# Side-chain swaps in a minibinder against a Campylobacterales lipoprotein

Target sequence: MYRLLLTLFTLLLLTACSPKQLYTFGNTAHITPSATQQTPQQFIGVEQIKLPIYMMDSPIYKKDSPYHLVEIKKANWTHSMDKHLTNMLIAYLQKSLNNPNIYAYPWSSSPKTDKKISLNIANFIAYQGVINLDATYQILDKKTKKSSNYLFNRNESIQGQSVEAMMEAMEKIYFKLANEIKNKL

Starting binder sequence: MDRREFRRRMRRNFRDIFDFIDEYRRNFRRWRRNRGDDEDDEEEERDFEKLFLDEMRRKFEAMAFLVRRAA

Computed backbone of the complex, before any changes:
């Protein structure tokens, strides 16, 4: 009898463990496709995006002071965020330029790359109800070997207190960055 | 951070490294098989090498970050 009760209690303890919640952003289904195709159509390579170290780890971090990072309890990224943000940028540019010849560089070989995009994100984090995205990006014209370098540092208000509200704000500001990159192409 | 969490995250980091190495090898072989013989192909080869070195460095930095948090 006690052995059966102990077994049932142990089984209940095992079922009481809740897993960490997985979060993502970047639903590209809502990106409005351009009515006009980019002319001339270019072959554009996107290098894997460089992220700050706290986005390379599974936990989702926020700041609780200007100098202190904390893990958000039981909240993890669904993806390797460097690959995911790279794919988001590619999908955004493909749709917004109506140009399917945008791909991960050098992974997805193309016959020829006309321009190469490099994006380095220095900060992408919540603090005091605001997402800050601080980045630099470069567009290299591979034919002329000329490069243009740009800065992006903006904030986005988080509309609510949930992790989902934070994800929505991160998605919104990331697409603002992607739109600026599009306008430089 | 407790010992189980640390081991779990370390195992995930090592798995990510090996998965990247496998992915890199597959993509580099595919690229090499299809490459032409112009200056752009030499630059792309250097870009593959840069990608490998940069990504390995970043993955090791992520592991170092995890180790420092465990201390």

The target was an ABC-type transport auxiliary lipoprotein component domain-containing protein from Campylobacterales. Its site comprised a loop bearing Tyr105, Pro106 and Trp107, a patch running from Ile53 to Tyr61, and scattered charged residues. The 71-residue binder lay across these with two helices.

All structures and binding changes described here were computed predictions, with nothing measured. Each candidate was compared with its parent, the best design up to that point.

## The Asp57–Tyr61 patch and target Lys83

The first candidate had asparagine in place of Glu61, serine in place of Ala62 and tyrosine in place of Arg69. As modelled, these swaps appeared to compromise binding and were dropped. In the second helix, binder Arg69 had hydrogen-bonded to target Tyr61 and formed a salt bridge with target Glu71, while the other two residues only grazed target Ile53. Tyrosine could not supply that charge pair, a possible cause, but the candidate could not be placed reliably on the target.

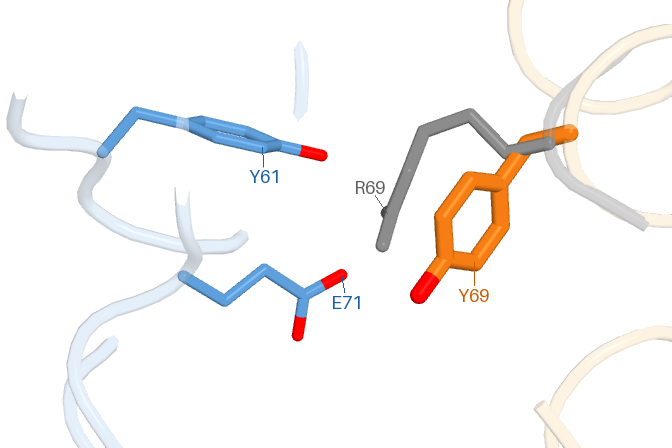
Tyrosine (orange) in place of Arg69 (gray), overlaid on the parent's pose beside target Tyr61 and Glu71 (blue). The close-ups each come from a single predicted structure, whose polar contacts are dashed; the text follows the consensus of the predictions, so the two can differ.

The predicted outcome of isoleucine in place of Leu66 was an improvement in target engagement. The leucine, late in the second helix, had made no lasting contact, whereas isoleucine rested against target Asp57. Branching closer to the backbone may have suited this surface better at the same side-chain size. This candidate became the parent.

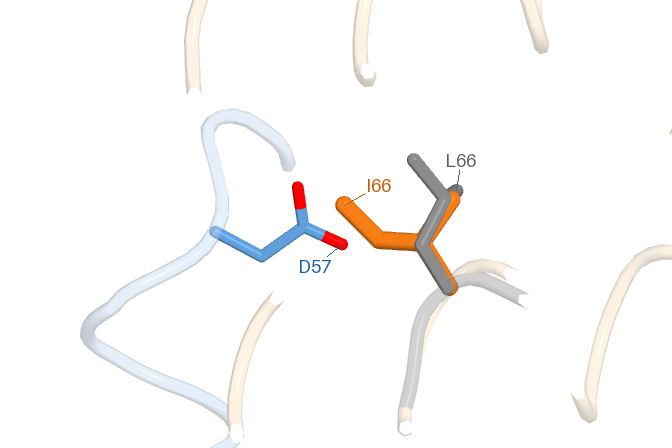
Isoleucine in place of Leu66, with target Asp57.

With leucine in place of Glu23, the computed affinity was lower, and the parent stood. From the first helix, the glutamate had paired with target Lys83 and leaned on target Trp107. Leucine kept neither contact. Despite the aromatic neighbor, the position seemed to need a charged tip, which perhaps also held the side chain against the ring.

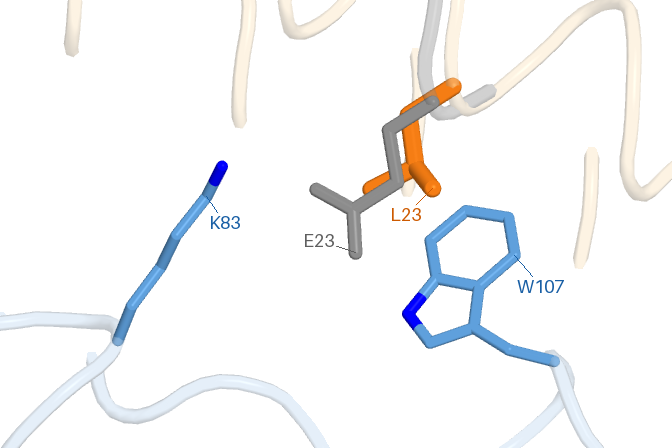
Leucine in place of Glu23, with target Lys83 and Trp107.

The next candidate combined lysine in place of Arg9, tyrosine in place of Arg12, and methionine in place of both Glu43 and Leu51. In the prediction, the set appeared to compromise binding severely and was discarded. Binder Arg9 had bridged target Asp57 and Glu71, and binder Arg12 had hydrogen-bonded to the backbone of target His79. Binder Glu43 had paired with target Lys142 and Lys145, and binder Leu51 had covered target Pro106 and Trp107. No trustworthy bound arrangement emerged, so the new contacts were unknown; disturbing several anchors at once was a plausible cause.

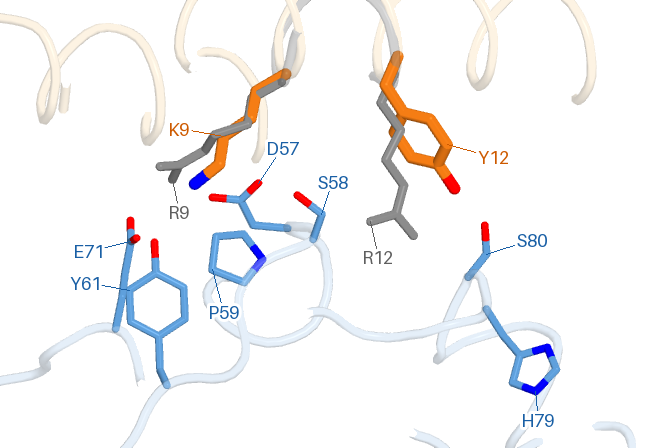
Lysine in place of Arg9 and tyrosine in place of Arg12, overlaid on the parent's pose near target Asp57, Ser58, Glu71 and His79.

## Target Tyr105 and the nearby lysines

For threonine in place of Glu44, the modelled outcome was better engagement, and the swap was carried forward. The second-helix glutamate had lain against target Tyr105, while the shorter threonine only brushed that ring and target Pro106. The contacts did not explain the gain, although removing a charge that had no partner on the target may have helped.

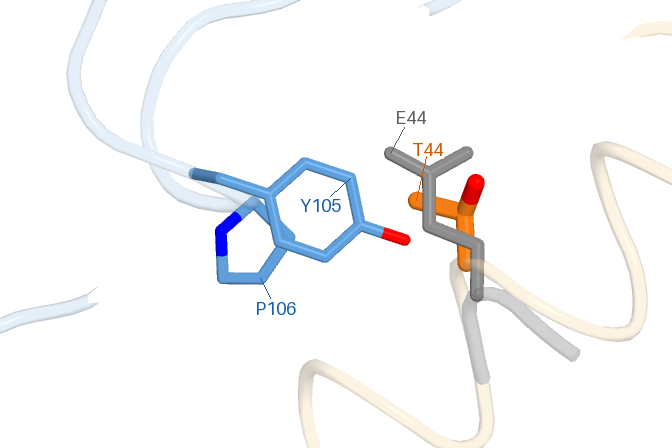
Threonine in place of Glu44, with target Tyr105 and Pro106.

With tyrosine in place of Phe28, isoleucine in place of Thr44 and alanine in place of Glu45, the expected affinity was about the same, and the parent was retained. Binder positions 28 and 45 had no stable target contact before or after. Isoleucine skimmed target Tyr105 and Ser109, a touch as light as threonine's, suggesting that position 44 accepted either uncharged, branched residue.

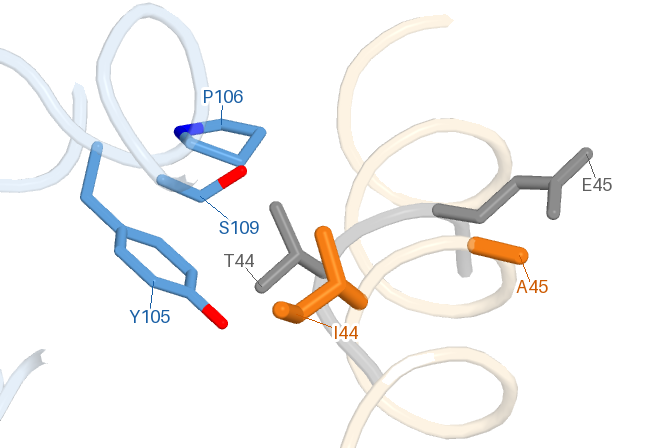
Isoleucine in place of Thr44 and alanine in place of Glu45, with target Tyr105, Pro106 and Ser109.

By the computation, arginine in place of Glu43 appeared to weaken binding and was not kept. The glutamate's salt bridges with target Lys142 and Lys145 gave way to a positive charge beside those same lysines. Because the swap came alone, turning attraction into repulsion was the likely explanation.

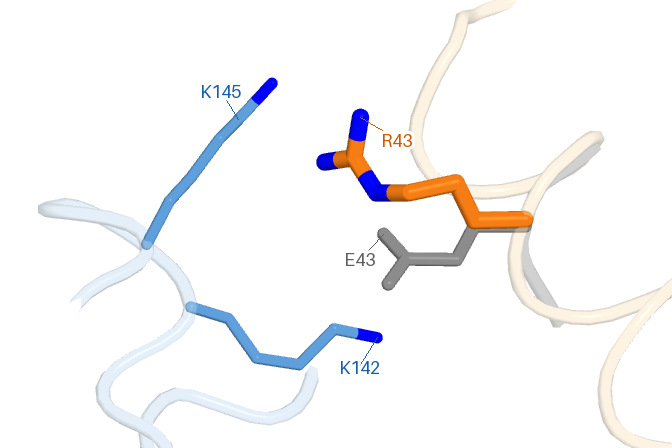
Arginine in place of Glu43, with target Lys142 and Lys145.

## The target surface from Glu47 to Tyr61

Another candidate carried glutamate in place of both Arg4 and Asp16, with leucine in place of Ala62. The predicted outcome was improved engagement, and all three swaps entered the parent. Where alanine had scarcely reached target Ile53 and Met56, leucine settled against both and against target Asp57. Binder Glu16, one carbon longer than aspartate, gained a hydrogen bond to target Ser80, while position 4 stayed out of contact. Longer reach on either helix could have accounted for the gain.

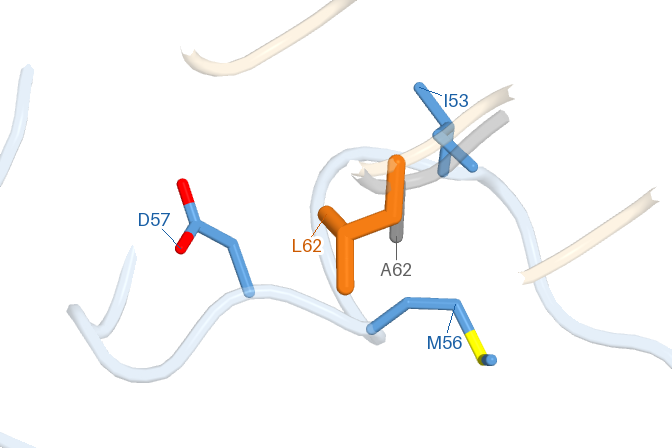
Leucine in place of Ala62, with target Ile53, Met56 and Asp57.

With glutamine in place of Phe20, serine in place of Glu43, glutamate in place of Leu51 and tyrosine in place of Phe65, the modelled affinity was far lower, and none was kept. Binder position 20 let go of target Trp107, and position 43 lost its lysine pairings. Binder Tyr65 retained target Ile53 but gave up target Tyr54, Asp57 and Tyr61. Binder Glu51 gained a salt bridge to target Lys50, yet sat near the like charge of target Glu47, and binder Asp54 lost its own bridge to that lysine. The new pairing apparently could not offset so much disruption.

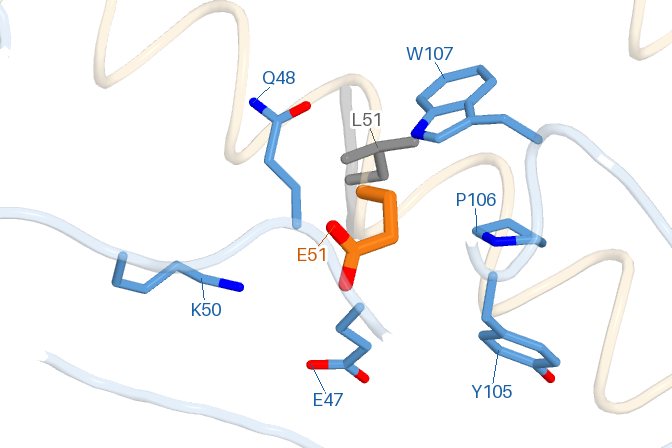
Glutamate in place of binder Leu51, with target Glu47, Lys50, Pro106 and Trp107.

The following candidate had asparagine in place of Trp31, leucine in place of both Glu55 and Glu61, and histidine in place of Phe65. As predicted, binding appeared greatly impaired, and the parent stood. Histidine lost all of the phenylalanine's packing on target Ile53, Tyr54, Asp57 and Tyr61. Binder Leu55 traded a hydrogen bond to target Gln48 for packing on it and on target Trp107, while Asn31 and Leu61 of the binder made no lasting contact. The smaller, more polar ring at position 65 was a reasonable suspect, though not tested alone.

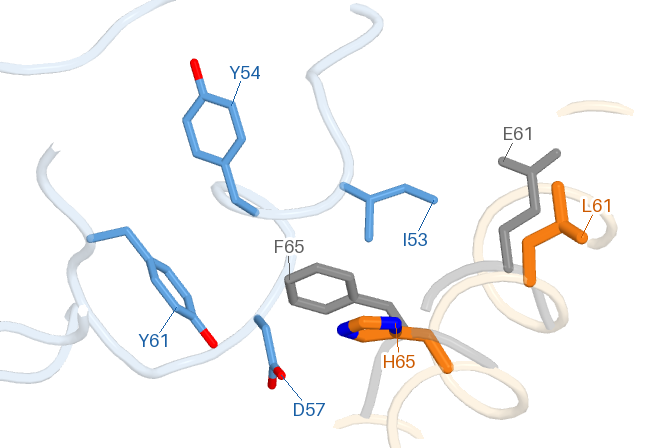
Histidine in place of Phe65 and leucine in place of Glu61, with target Ile53, Tyr54, Asp57 and Tyr61.

For phenylalanine in place of Tyr24, alanine in place of Asn27 and arginine in place of binder Lys50, the computed outcome was essentially no change, and the swaps were set aside. Both first-helix positions still rested on target Trp107. Arginine, unlike the lysine, formed a salt bridge with target Glu47, but it also approached target Lys50 and Lys116. Attraction and repulsion may have cancelled.

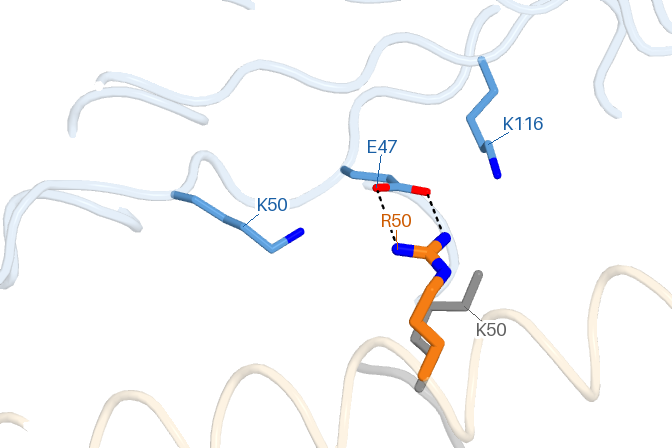
Arginine in place of binder Lys50, with target Glu47, Lys50 and Lys116.

With tyrosine in place of Phe28, glutamate in place of Asp40, alanine in place of Leu51 and lysine in place of Glu55, the predicted affinity was higher, giving a new parent. Binder Glu55 had faced the like charge of target Asp82; lysine made a salt bridge there and preserved the hydrogen bond to target Gln48. Binder Ala51 kept contact with target Trp107 but not Pro106. Binder Glu40 lightly touched target Lys112, Thr113 and Lys142, and binder Tyr28 remained uninvolved. The charge reversal offered the clearest rationale, although its share could not be separated.

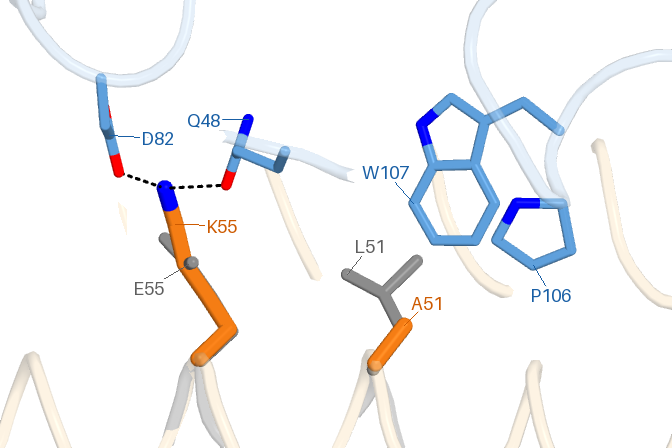
Lysine in place of Glu55 and alanine in place of Leu51, with target Gln48, Asp82, Pro106 and Trp107.

## The Tyr105–Trp107 loop and the wider interface

In the model, threonine in place of Asp47 appeared to compromise binding, so aspartate stayed. This second-helix residue had hydrogen-bonded to target Tyr105 and paired with target Lys116, despite lying near target Glu47. Threonine merely packed against target Tyr105 and Pro106. The polar bonds were presumably worth more than relief from the neighboring negative charge.

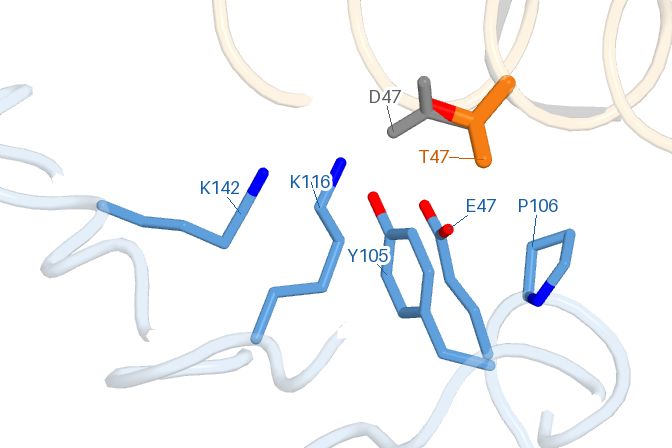
Threonine in place of Asp47, with target Glu47, Tyr105, Pro106 and Lys116.

The expected outcome of serine in place of Asp2, phenylalanine in place of Tyr24 and arginine in place of Leu53 was little change in engagement, and the parent remained. Binder position 2, in a loop, and position 53, in the second helix, held no contact in either form. Binder Phe24 lay against target Trp107 as tyrosine had, suggesting that the hydroxyl was dispensable.

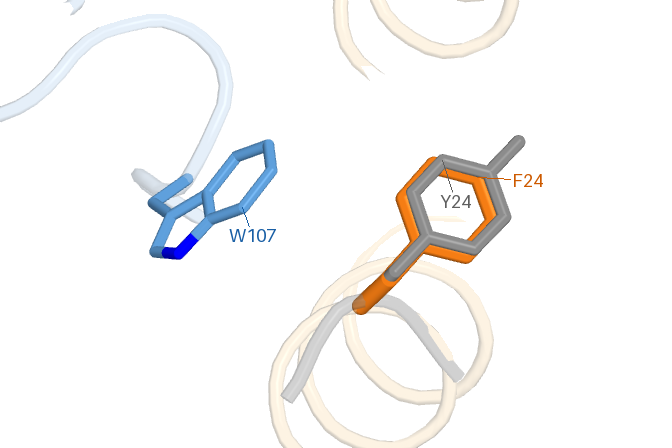
Phenylalanine in place of Tyr24, with target Trp107.

With tyrosine in place of both Arg12 and Leu62, asparagine in place of Asp47 and proline in place of Arg58, the computed affinity was lower, and the candidate was dropped. Binder Tyr12 preserved the bond to the backbone of target His79, and binder Tyr62 hydrogen-bonded to target Asp57. However, binder Asn47 kept its bond to target Tyr105 without the salt bridge to target Lys116. Proline touched target Met56 but lost arginine's bond to the backbone of target Leu51, and may have strained the second helix. Any of these costs could have contributed.

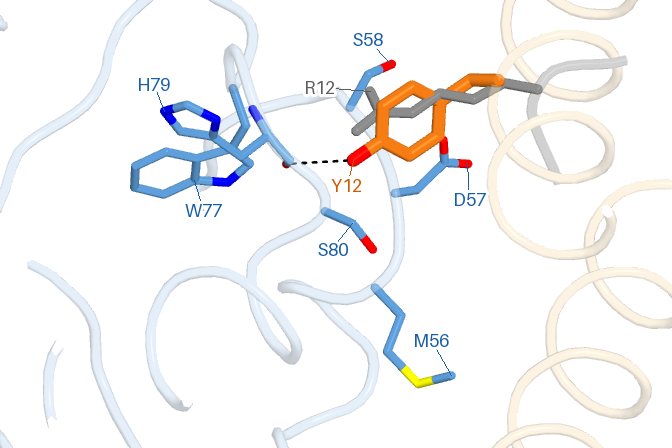
Tyrosine in place of Arg12, with target Asp57, Ser58 and His79.

According to the prediction, alanine in place of Asn27 appeared neutral and was not adopted. Alanine still met target Trp107, although binder Glu23 lost its hydrogen bond and packing with that ring. Neither the amide at position 27 nor those ring contacts of Glu23 seemed essential.

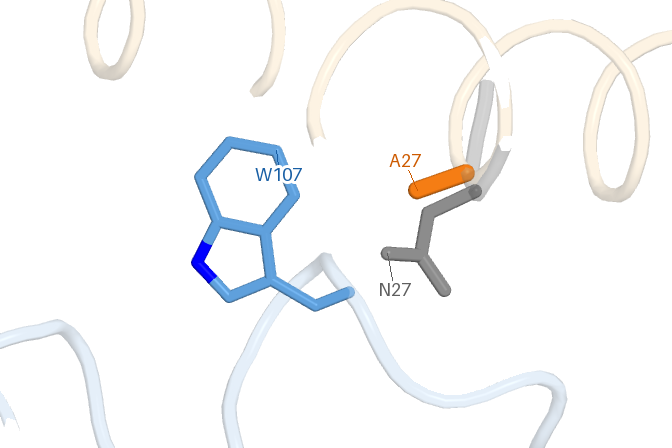
Alanine in place of Asn27, with target Trp107.

For phenylalanine in place of Tyr24, asparagine in place of Arg30 and alanine in place of Arg35, the modelled outcome was no appreciable change, leaving the parent as it was. The aromatic contact with target Trp107 again survived. Binder position 30 gave up only glancing contact with target Trp107 and Ser109, and loop position 35 had none to lose, so both arginines were probably peripheral.

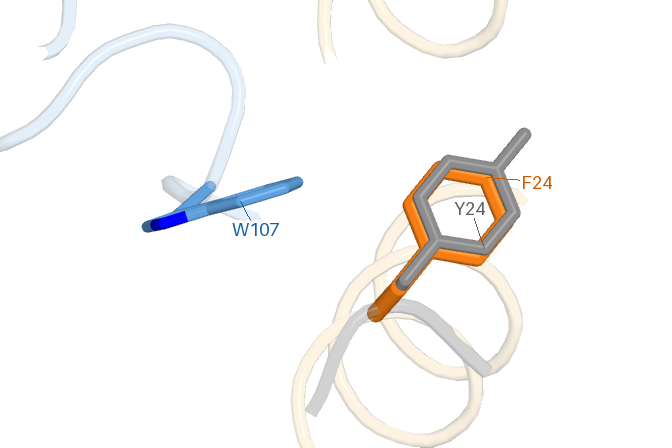
Phenylalanine in place of Tyr24, beside target Trp107.

With tyrosine in place of Lys59, the predicted affinity was about the same, and lysine was retained. Neither side chain engaged the target steadily from this second-helix position, which probably explained why exchanging a charge for a ring mattered so little.

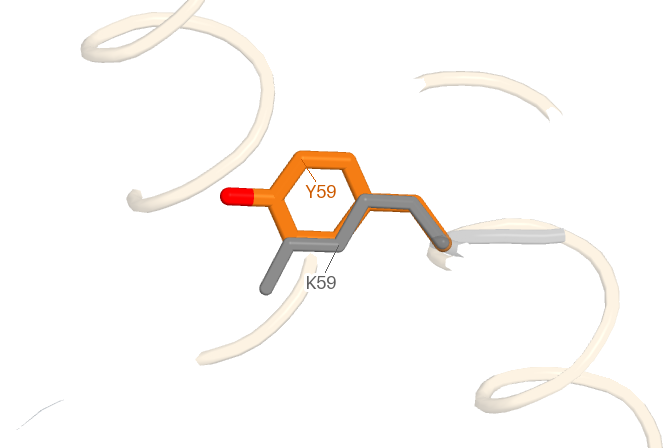
Tyrosine in place of binder Lys59.

## The interface as a whole

The best design was the candidate that introduced Tyr28, Glu40, Ala51 and Lys55, having inherited Ile66, Thr44, Glu4, Glu16 and Leu62. It was predicted to bind far better than the starting design, with a confidently modelled interface.

Final binder sequence: MDREEFRRRMRRNFREIFDFIDEYRRNYRRWRRNRGDDEEDEETERDFEKAFLDKMRRKFELMAFIVRRAA

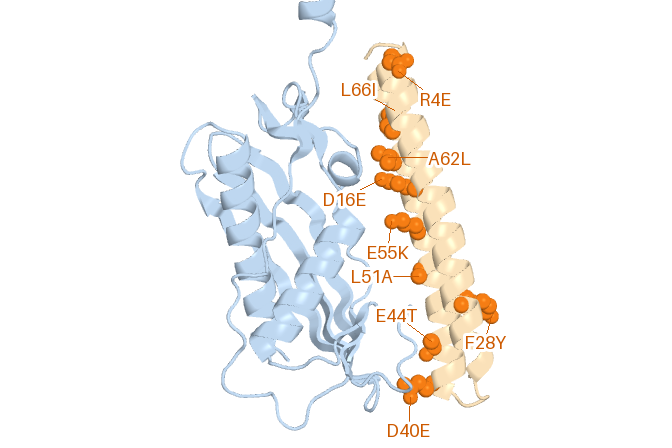
The final complex, with the target pale blue, the binder pale orange and side chains that differ from the start as orange spheres.

The predictions favored nonpolar cover on two target surfaces. Binder Phe20, Tyr24 and Phe48 gathered around target Trp107, with phenylalanine tolerated at position 24 and alanine at 27 and 51. Binder Leu62 and Phe65 covered the target's Ile53–Tyr61 patch. Isoleucine was preferred to leucine at position 66, although its contact was not evident in the final complex.

Around these surfaces, the predictions favored matched charges. Single swaps supported acidic residues at binder position 23 for target Lys83, at 43 for target Lys142 and Lys145, and at 47 for target Lys116 and Tyr105. Combined swaps pointed less firmly to binder Arg9 for target Asp57 and Glu71, binder Glu16 for target Ser80, and binder Lys55 for target Asp82. The clearest changes to avoid were neutralizing or reversing the acids at 23, 43 and 47. More polar residues at 20 or 65, glutamate at 51 and proline at 58 also appeared unfavorable, though each was seen only alongside other swaps.